Q: The target is a BadM/Rrf2 family transcriptional regulator from Alphaproteobacteria.

Target sequence: MRLSQASDFALRILMATGQSDDPQTVDKLSKQLGLAKSHVMKIVAHLAKGGYLETTRGRGGGIRLAKAPATIRLGDVVRLIEPDLGVVACLKPEPTVCAFLPRCALKGAMAQASEAFLASLNTETLASILAGTQMALPVETEA

Starting minibinder: SLKKELRRFFRRALEEDADEMFDDTFWPMIEEYRRAGGKNASEDIRREFEEALEAMLAQEEGGYEIFEKILSEV

Folding the sequences together gives this model.
């Protein structure tokens, strides 16, 4: 199973925004995360519509978290970005026809697996991830 | 004219994918707002549009002027 690039970007944008006391901008996030500005613009708009980000105008304004980090569950963010997780075609928003009644058991099993995946992510919050993130990763040894 | 001016802004502001972002995301957002009434839309619709627009343009060089122009013309 693989999350889309959009989900990866959304989580990284939330992490960068949550770890900084200063407001973010599309340009700052693009440079900090190595993401194209066009992708950042799209994701920020999506997260803002979902109630995860807000903006303020003026000098000193910008993009901030709209919710406390402790209330932002990772699985909820992924669900916002990934309506079907792409597990099987019949779980997509516009599913293909499935003609076999015994194969409905397979659809049910895959739906259950998807929910278990999201439930596992929902045991983590943005706050828990930020607290566990070691941004000063391995101090280089001599080499 | 407005469309051309805004496309030029995004071409200057973005190094890559400027036309794709403009055609697929930004301009459709403007047209949707215009169809909802623009300046005559409900207060919630206007506020949501301004928030999304400002989020996309925040701190971009010339972005504030573009923001004001869109609000005045749409």
């Amino acid at each position: 199973m693989r999350l889309s690039q959009a989900s990866d970007f959304a989580l990284r944008i939330l992490m960068a925004t949550g770890q900084s006391d200063d407001p973010q901008t599309v340009d700052k996030l693009s440079k900090q995360l190595g993401l194209a500005k066009s992708h950042v613009m799209k994701i920020v708009a999506h997260l803002a519509k979902g109630g995860y980000l807000e903006t303020t105008r003026g000098r000193g304004g910008g993009i901030r978290l709209a919710k406390a980090p402790a209330t932002i569950r990772l699985g909820d963010v992924v669900r916002l970005i990934e309506p079907d997780l792409g597990v099987v075609a019949c779980l997509k928003p516009e599913p293909t026809v499935c003609a076999f009644l015994p194969r409905c058991a397979l659809k049910g099993a895959m739906a259950q697996a998807s929910e278990a995946f999201l439930a596992s992510l929902n045991t983590e919050t943005l706050a828990s991830i930020l607290a566990g993130t070691q941004m000063a990763l391995p101090v280089e040894t001599e080499a | 004219s407005l469309k051309k001016e805004l496309r030029r802004f995004f071409r200057r502001a973005l190094e890559e994918d400027a036309d794709e972002m403009f055609d697929d995301t930004f301009w459709p957002m403007i047209e949707e707002y215009r169809r909802a009434g623009g300046k005559n839309a409900s207060e919630d619709i206007r506020r949501e549009f301004e928030e999304a627009l400002e989020a996309m343009l925040a701190q971009e060089e010339g972005g504030y002027e573009i923001f004001e122009k869109i609000l005045s013309e749409v």

A: Every structure and outcome here is a computed prediction, with no lab measurement behind it.

Q: For the first round, how does changing binder leucine 14 to phenylalanine, in helix 1, affect recognition of the target?

A: The starting design, our reference, has no reliable placement on the target, so Leu14's contacts are unknown. Predicted recognition suffers. The variant cannot be placed either, leaving the cause open.

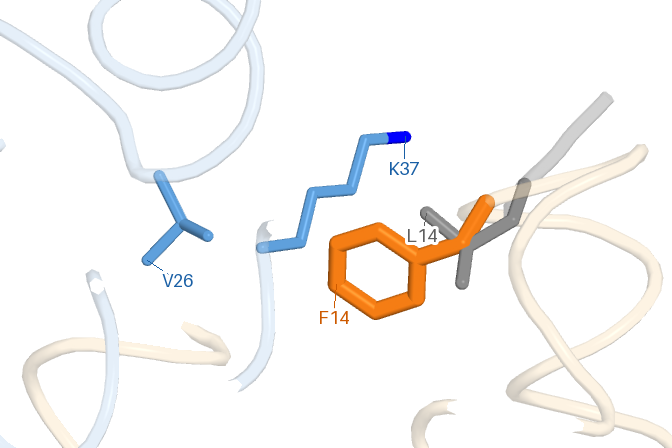
Leucine 14 to phenylalanine near target Val26 and Lys37, with the old binder overlaid on the new pose (old side chain gray, new orange, target residues blue). In every panel, a dashed line is a polar contact in that particular model; the text counts only contacts that most of the models share.

Q: Is the variant taking loop glutamate 60 to tryptophan worse at binding than the reference?

A: Glu60 has no trustworthy contacts to start from. Yes, it is predicted to be worse, and with its placement also uncertain, no contact explains why.

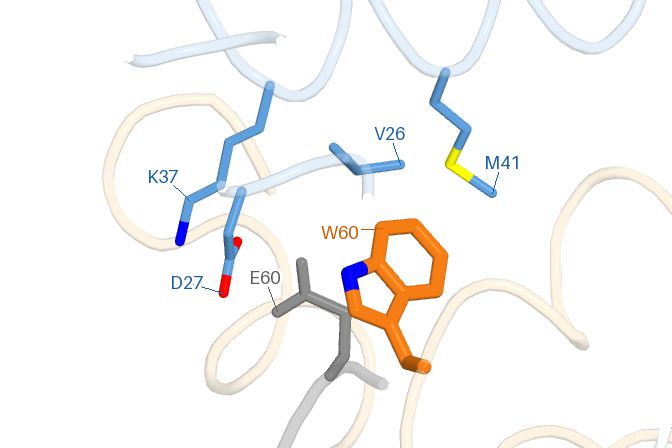
Glutamate 60 to tryptophan, with target Val26, Asp27, Lys37 and Met41.

Q: I'm thinking about methionine 21 to tyrosine, in helix 2, where the partners are also unknown. Worth it?

A: Probably not; binding is predicted to fall. No dependable pose emerges, and the starting design remains the reference.

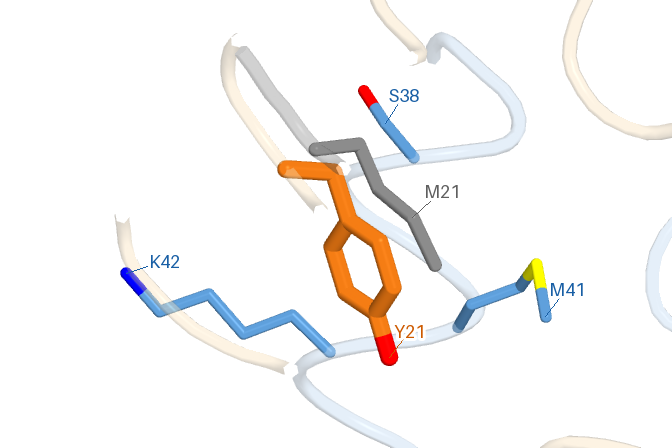
Methionine 21 to tyrosine, with target Ser38, Met41 and Lys42.

Q: Were the binder to carry tyrosine 64 to glutamate, in helix 4, how would it fare?

A: Tyr64's contacts are likewise undefined. The variant likely fares better and becomes the reference. It has a credible pose, with Glu64 hydrogen bonding to the backbone of target Gly58. An acidic side chain may suit this loop, which also carries the positive Arg57.

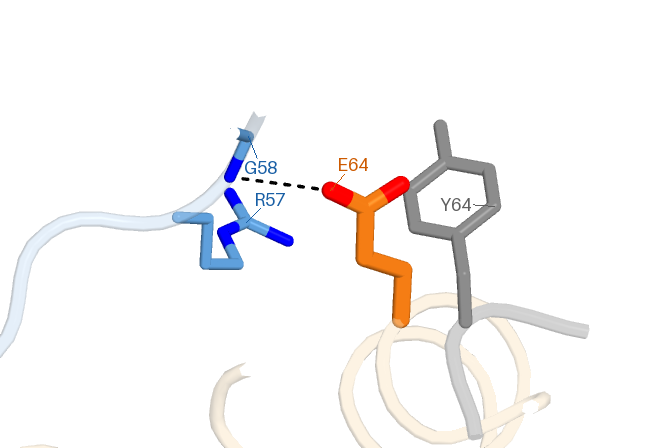
Tyrosine 64 to glutamate, with target Arg57 and Gly58.

Q: Binder loop residue Gln59 rests against target Thr25 and Gly62 and hydrogen bonds to the Gly58 backbone. What does glutamine 59 to phenylalanine do to recognition?

A: Predicted recognition suffers badly, and the pose becomes unreliable. Phenylalanine's side chain cannot make that hydrogen bond and may be too bulky here.

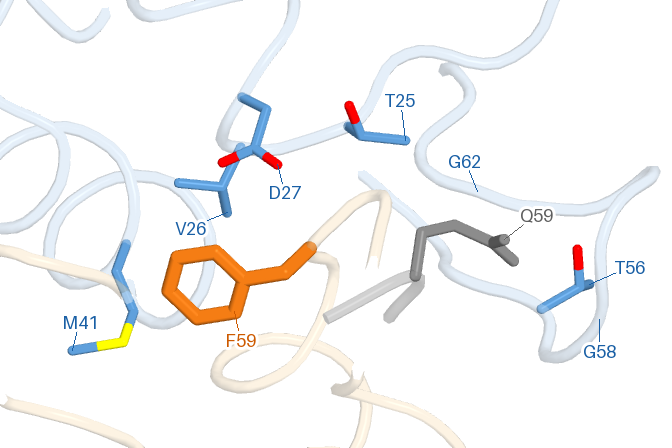
Glutamine 59 to phenylalanine, with target residues including Thr25, Gly58 and Gly62.

Q: In helix 4, Glu68 forms a salt bridge with target Arg57. Is the glutamate 68 to threonine variant worse at binding?

A: No, they are predicted to be comparable. Thr68 makes no lasting contact with the target, which suggests the bridge is dispensable. The reference keeps Glu68.

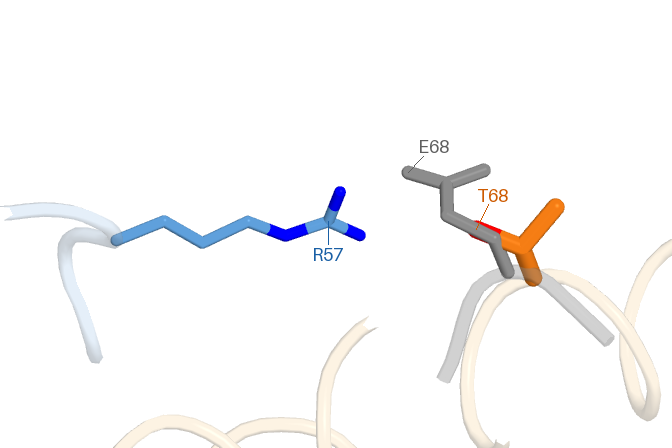
Glutamate 68 to threonine, with target Arg57.

Q: Glu54, in helix 3, lies against target Thr55 and Arg57, forming a salt bridge with the latter. Is glutamate 54 to tryptophan worth it?

A: Probably not; weaker binding is expected. Trp54 touches both residues and hydrogen bonds to the target's Thr56 backbone, but the bridge is gone. Elsewhere, binder Glu16 gains a backbone hydrogen bond to target Ser38, and target Lys49 trades contact with binder Glu48 for a salt bridge with binder Glu32. The large ring may shift the binder unfavorably.

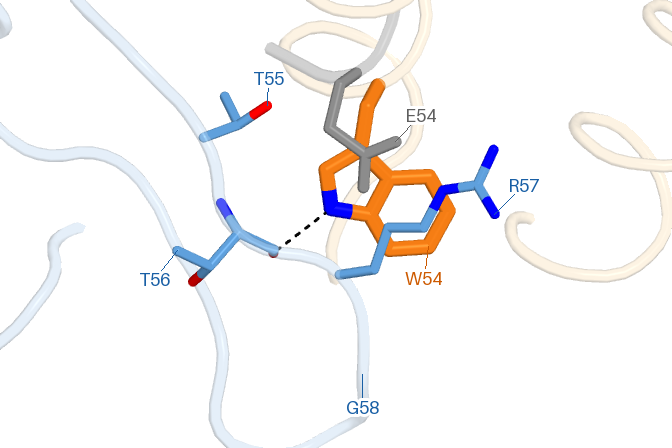
Glutamate 54 to tryptophan, with target Thr55, Thr56, Arg57 and Gly58.

Q: Phe10, in helix 1, contacts target Met41. How would the binder fare with phenylalanine 10 to glutamate?

A: Likely far worse than the reference, with no settled pose. A charge probably disrupts hydrophobic packing, against the methionine or within the binder itself.

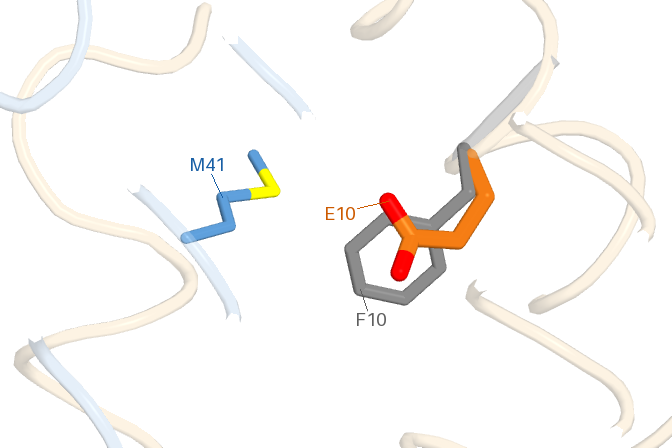
Phenylalanine 10 to glutamate near target Met41, with the variant overlaid on the earlier pose.

Q: Binder Thr25, in helix 2, touches target Lys42. Could you explain the effect of threonine 25 to phenylalanine on recognition?

A: Predicted recognition improves greatly, making this the reference. Phe25 keeps target Lys42 and reaches Ala45 and His46, while binder Met21 gains contact with target Met41. The ring plausibly covers a stretch of target helix that threonine is too small to span.

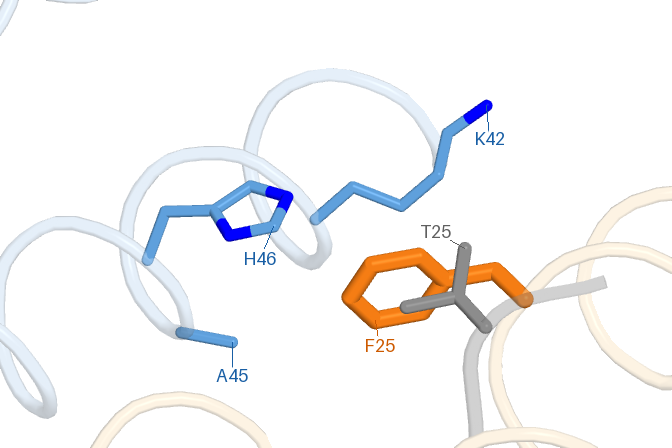
Threonine 25 to phenylalanine, with target Lys42, Ala45 and His46.

Q: Ala13, in helix 1, hydrogen bonds through its backbone to target Lys37. Does alanine 13 to isoleucine make binding worse?

A: No, modelled binding is comparable, and Ala13 stays. Ile13 retains the bond and touches target Met41, and binder Asp17 gains a hydrogen bond to target Ser38. Binder Phe10 loses its Met41 contact, however, so the changes may cancel.

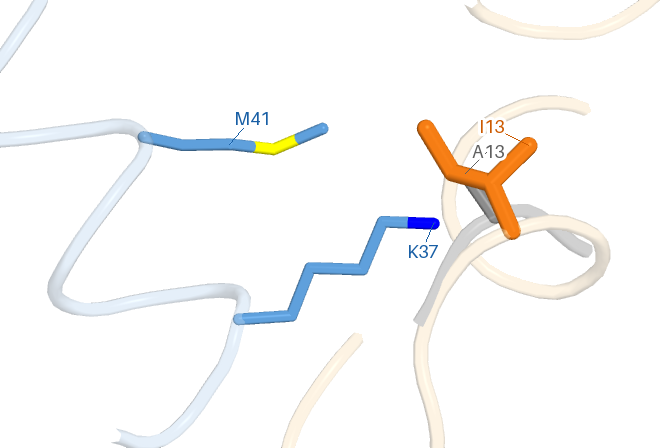
Alanine 13 to isoleucine, with target Lys37 and Met41.

Q: Glu48, in helix 3, leans on target Lys49. I'm considering glutamate 48 to tyrosine. Worth it?

A: Probably not; binding is predicted to fall sharply. Tyr48 still meets Lys49, as binder Ala52 now does. Binder Ala58 also reaches target Arg57, and binder Glu64 regains its bond to the target's Gly58 backbone. These contacts do not explain the drop.

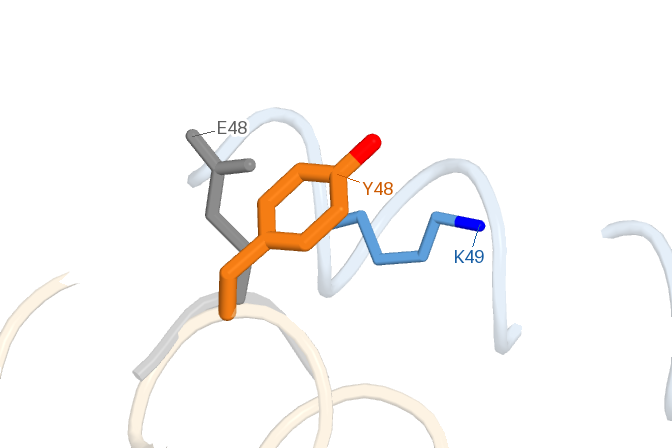
Glutamate 48 to tyrosine, with target Lys49.

Q: Binder Gln59 now hydrogen bonds to the target's Thr56 backbone, still touching Thr25 and Gly62. Were this reference to carry glutamine 59 to phenylalanine, how would it fare?

A: Likely far worse again, with no credible placement. The improvement in helix 2 apparently cannot make up for a nonpolar ring here.

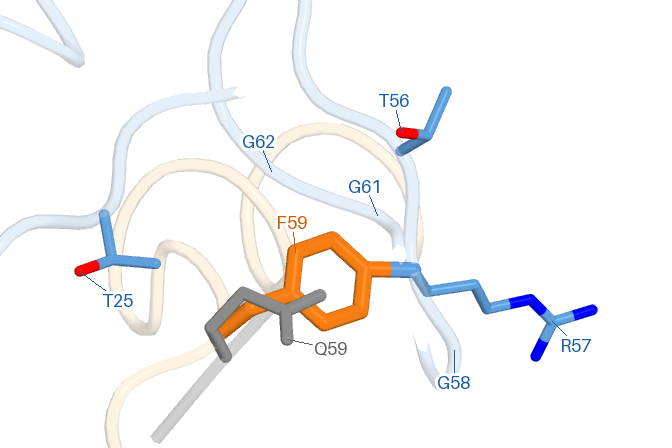
Glutamine 59 to phenylalanine, with target residues including Thr25, Thr56 and Gly62.

Q: Phe67, in helix 4, sits against target Arg57. I wonder how phenylalanine 67 to asparagine affects recognition.

A: Recognition is predicted to suffer severely, and the binder's position becomes uncertain. A small polar residue may remove hydrophobic packing that holds this helix in place.

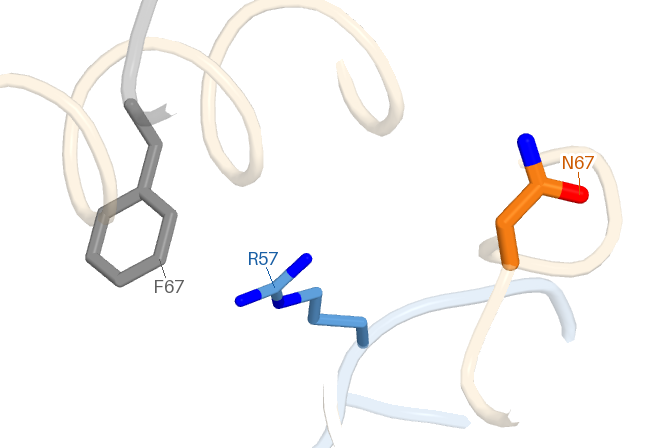
Phenylalanine 67 to asparagine near target Arg57, with the variant overlaid on the earlier pose.

Q: Returning to binder Glu48, against target Lys49: is the glutamate 48 to alanine variant worse than the reference?

A: No, they are comparable in the prediction, and Glu48 stays. Ala48 still touches Lys49. The charge therefore seems unnecessary, and tyrosine's problem is more plausibly its bulk.

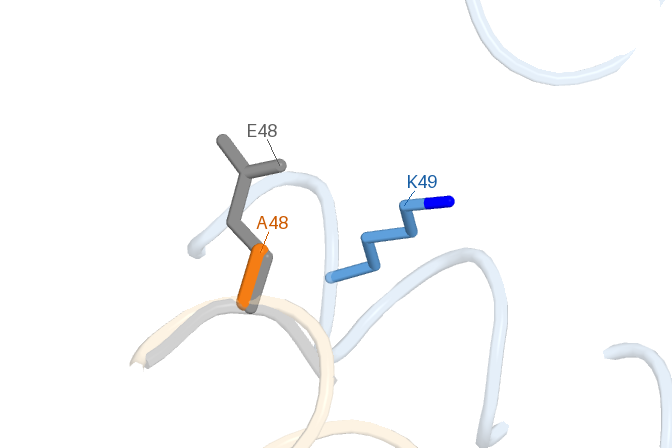
Glutamate 48 to alanine, with target Lys49.

Q: Ala55, in helix 3, nestles against target Val44. Would alanine 55 to phenylalanine be worthwhile?

A: Probably not; a large loss of binding is predicted, and no reliable pose remains. The helices probably approach too closely here to admit a ring.

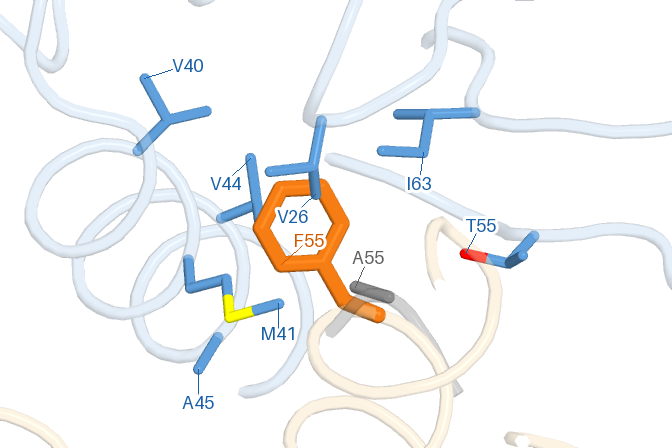
Alanine 55 to phenylalanine, overlaid on the earlier pose, with target residues including Met41, Val44 and Ile63.

Q: Given binder Phe67's contact with target Arg57, how would the design fare with phenylalanine 67 to isoleucine?

A: Likely better, and it becomes the reference. Ile67 only grazes Arg57, but binder Ala52 meets target Lys49, binder Ala55 makes a backbone hydrogen bond to target Thr55, and binder Glu64 bonds to the target's Gly58 backbone. Unlike asparagine, isoleucine is hydrophobic, and being smaller than phenylalanine it may let the binder seat better.

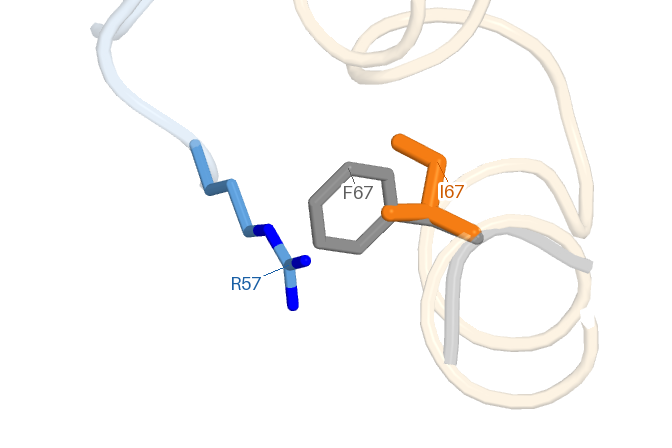
Phenylalanine 67 to isoleucine, with target Arg57.

Q: Binder Glu60 now forms a salt bridge with target Lys37 and touches Met41. What is the effect of glutamate 60 to aspartate on recognition?

A: Modelled recognition suffers greatly. Asp60 holds no consistent target contact. Binder Glu51 and Ala52 also lose target Ala48 and Lys49, respectively, and binder Gln59 loses its bond to target Gly58. The charge is unchanged, so aspartate's shorter reach is the likely cause.

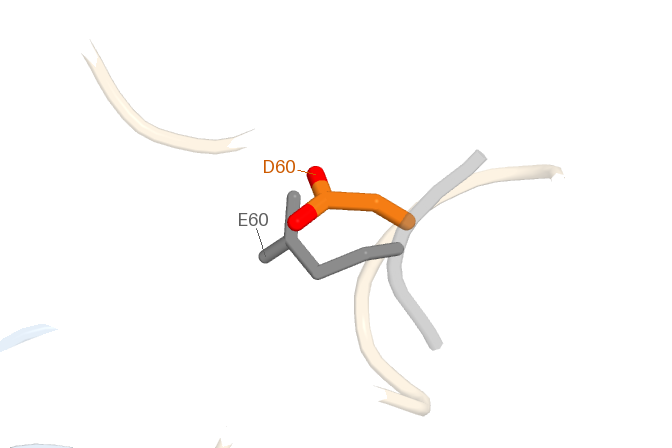
Glutamate 60 to aspartate, with the old binder overlaid on the new pose and no target residue near enough to draw.

Q: Binder Gln59 touches target Thr25 and Gly62 and bonds to the Thr56 and Gly58 backbones. Is the glutamine 59 to histidine variant worse at binding?

A: No, comparable binding is expected, and Gln59 stays. His59 touches target Thr25, Arg57, Gly61 and Gly62 and bonds to the Thr56 and Gly62 backbones, though binder Ala55 loses its bond to target Thr55. A ring seems acceptable here if it can hydrogen bond.

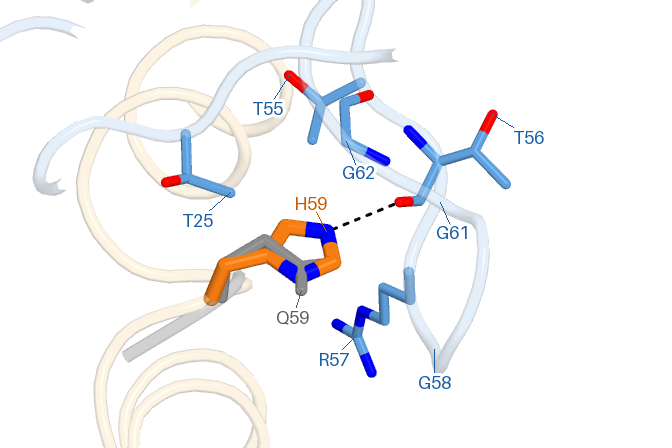
Glutamine 59 to histidine, with target residues including Thr25, Thr56, Arg57 and Gly62.

Q: Binder Glu54 still contacts target Thr55 and forms its salt bridge with Arg57. Is glutamate 54 to tyrosine worth it?

A: Not for binding; no change is expected, so Glu54 stays. Tyr54 touches both and hydrogen bonds to Arg57, while binder Gln59 loses its bond to target Thr56. Tyrosine keeps a polar link to the arginine, which may be why it is tolerated where tryptophan, in an earlier reference, is not.

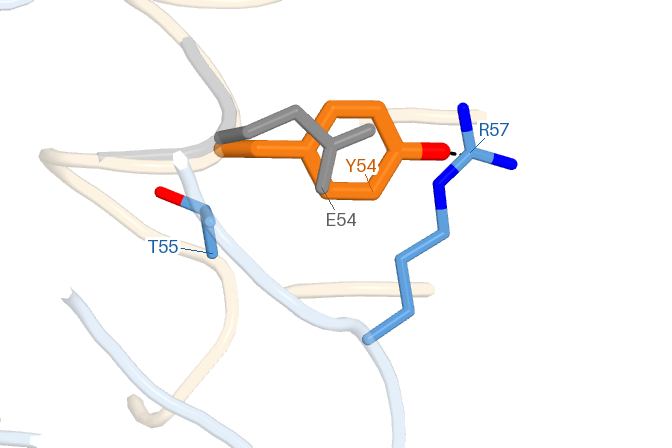
Glutamate 54 to tyrosine, with target Thr55 and Arg57.

Q: Which design ranks best overall?

A: The one combining tyrosine 64 to glutamate, threonine 25 to phenylalanine and phenylalanine 67 to isoleucine. It has a confidently modelled interface and is predicted to bind far better than the start.

Its sequence: SLKKELRRFFRRALEEDADEMFDDFFWPMIEEYRRAGGKNASEDIRREFEEALEAMLAQEEGGEEIIEKILSEV

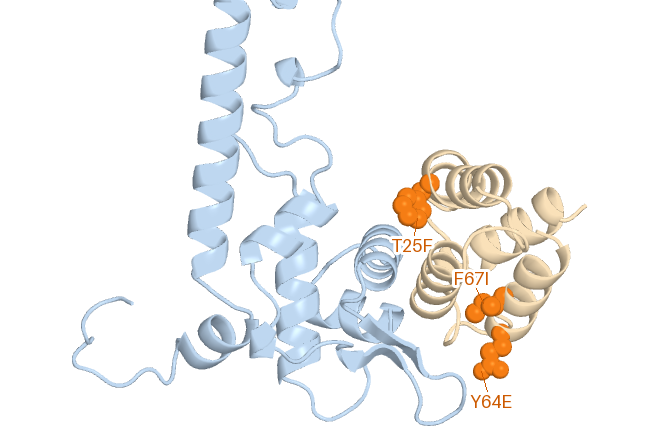
The whole complex, with the target pale blue, the binder pale orange and side chains that differ from the start as orange spheres.

Q: What does this target want from a binder?

A: The predictions favor hydrophobic cover along the target helix from Lys37 to His46. Binder Phe25 spans target Lys42, Ala45 and His46, while binder Leu14, Met21 and Met56 gather around target Met41. They also favor a small residue at binder position 55, facing target Val44, and hydrophobic ones at 10 and 67, with isoleucine preferred at 67.

The favored polar groups are a hydrogen bonding glutamine or histidine at binder position 59 and glutamate at 64, both addressing the target backbone around Gly58, and glutamate at 60, long enough to reach target Lys37. The salt bridges from binder positions 54 and 68 to target Arg57 each look replaceable.

The predictions argue against phenylalanine at binder positions 55 and 59, tyrosine at 48, tryptophan at 54, aspartate at 60, glutamate at 10 and asparagine at 67. Aromatic replacements at 14, 21 and 60 also rank lower, though without a reliable pose to show why.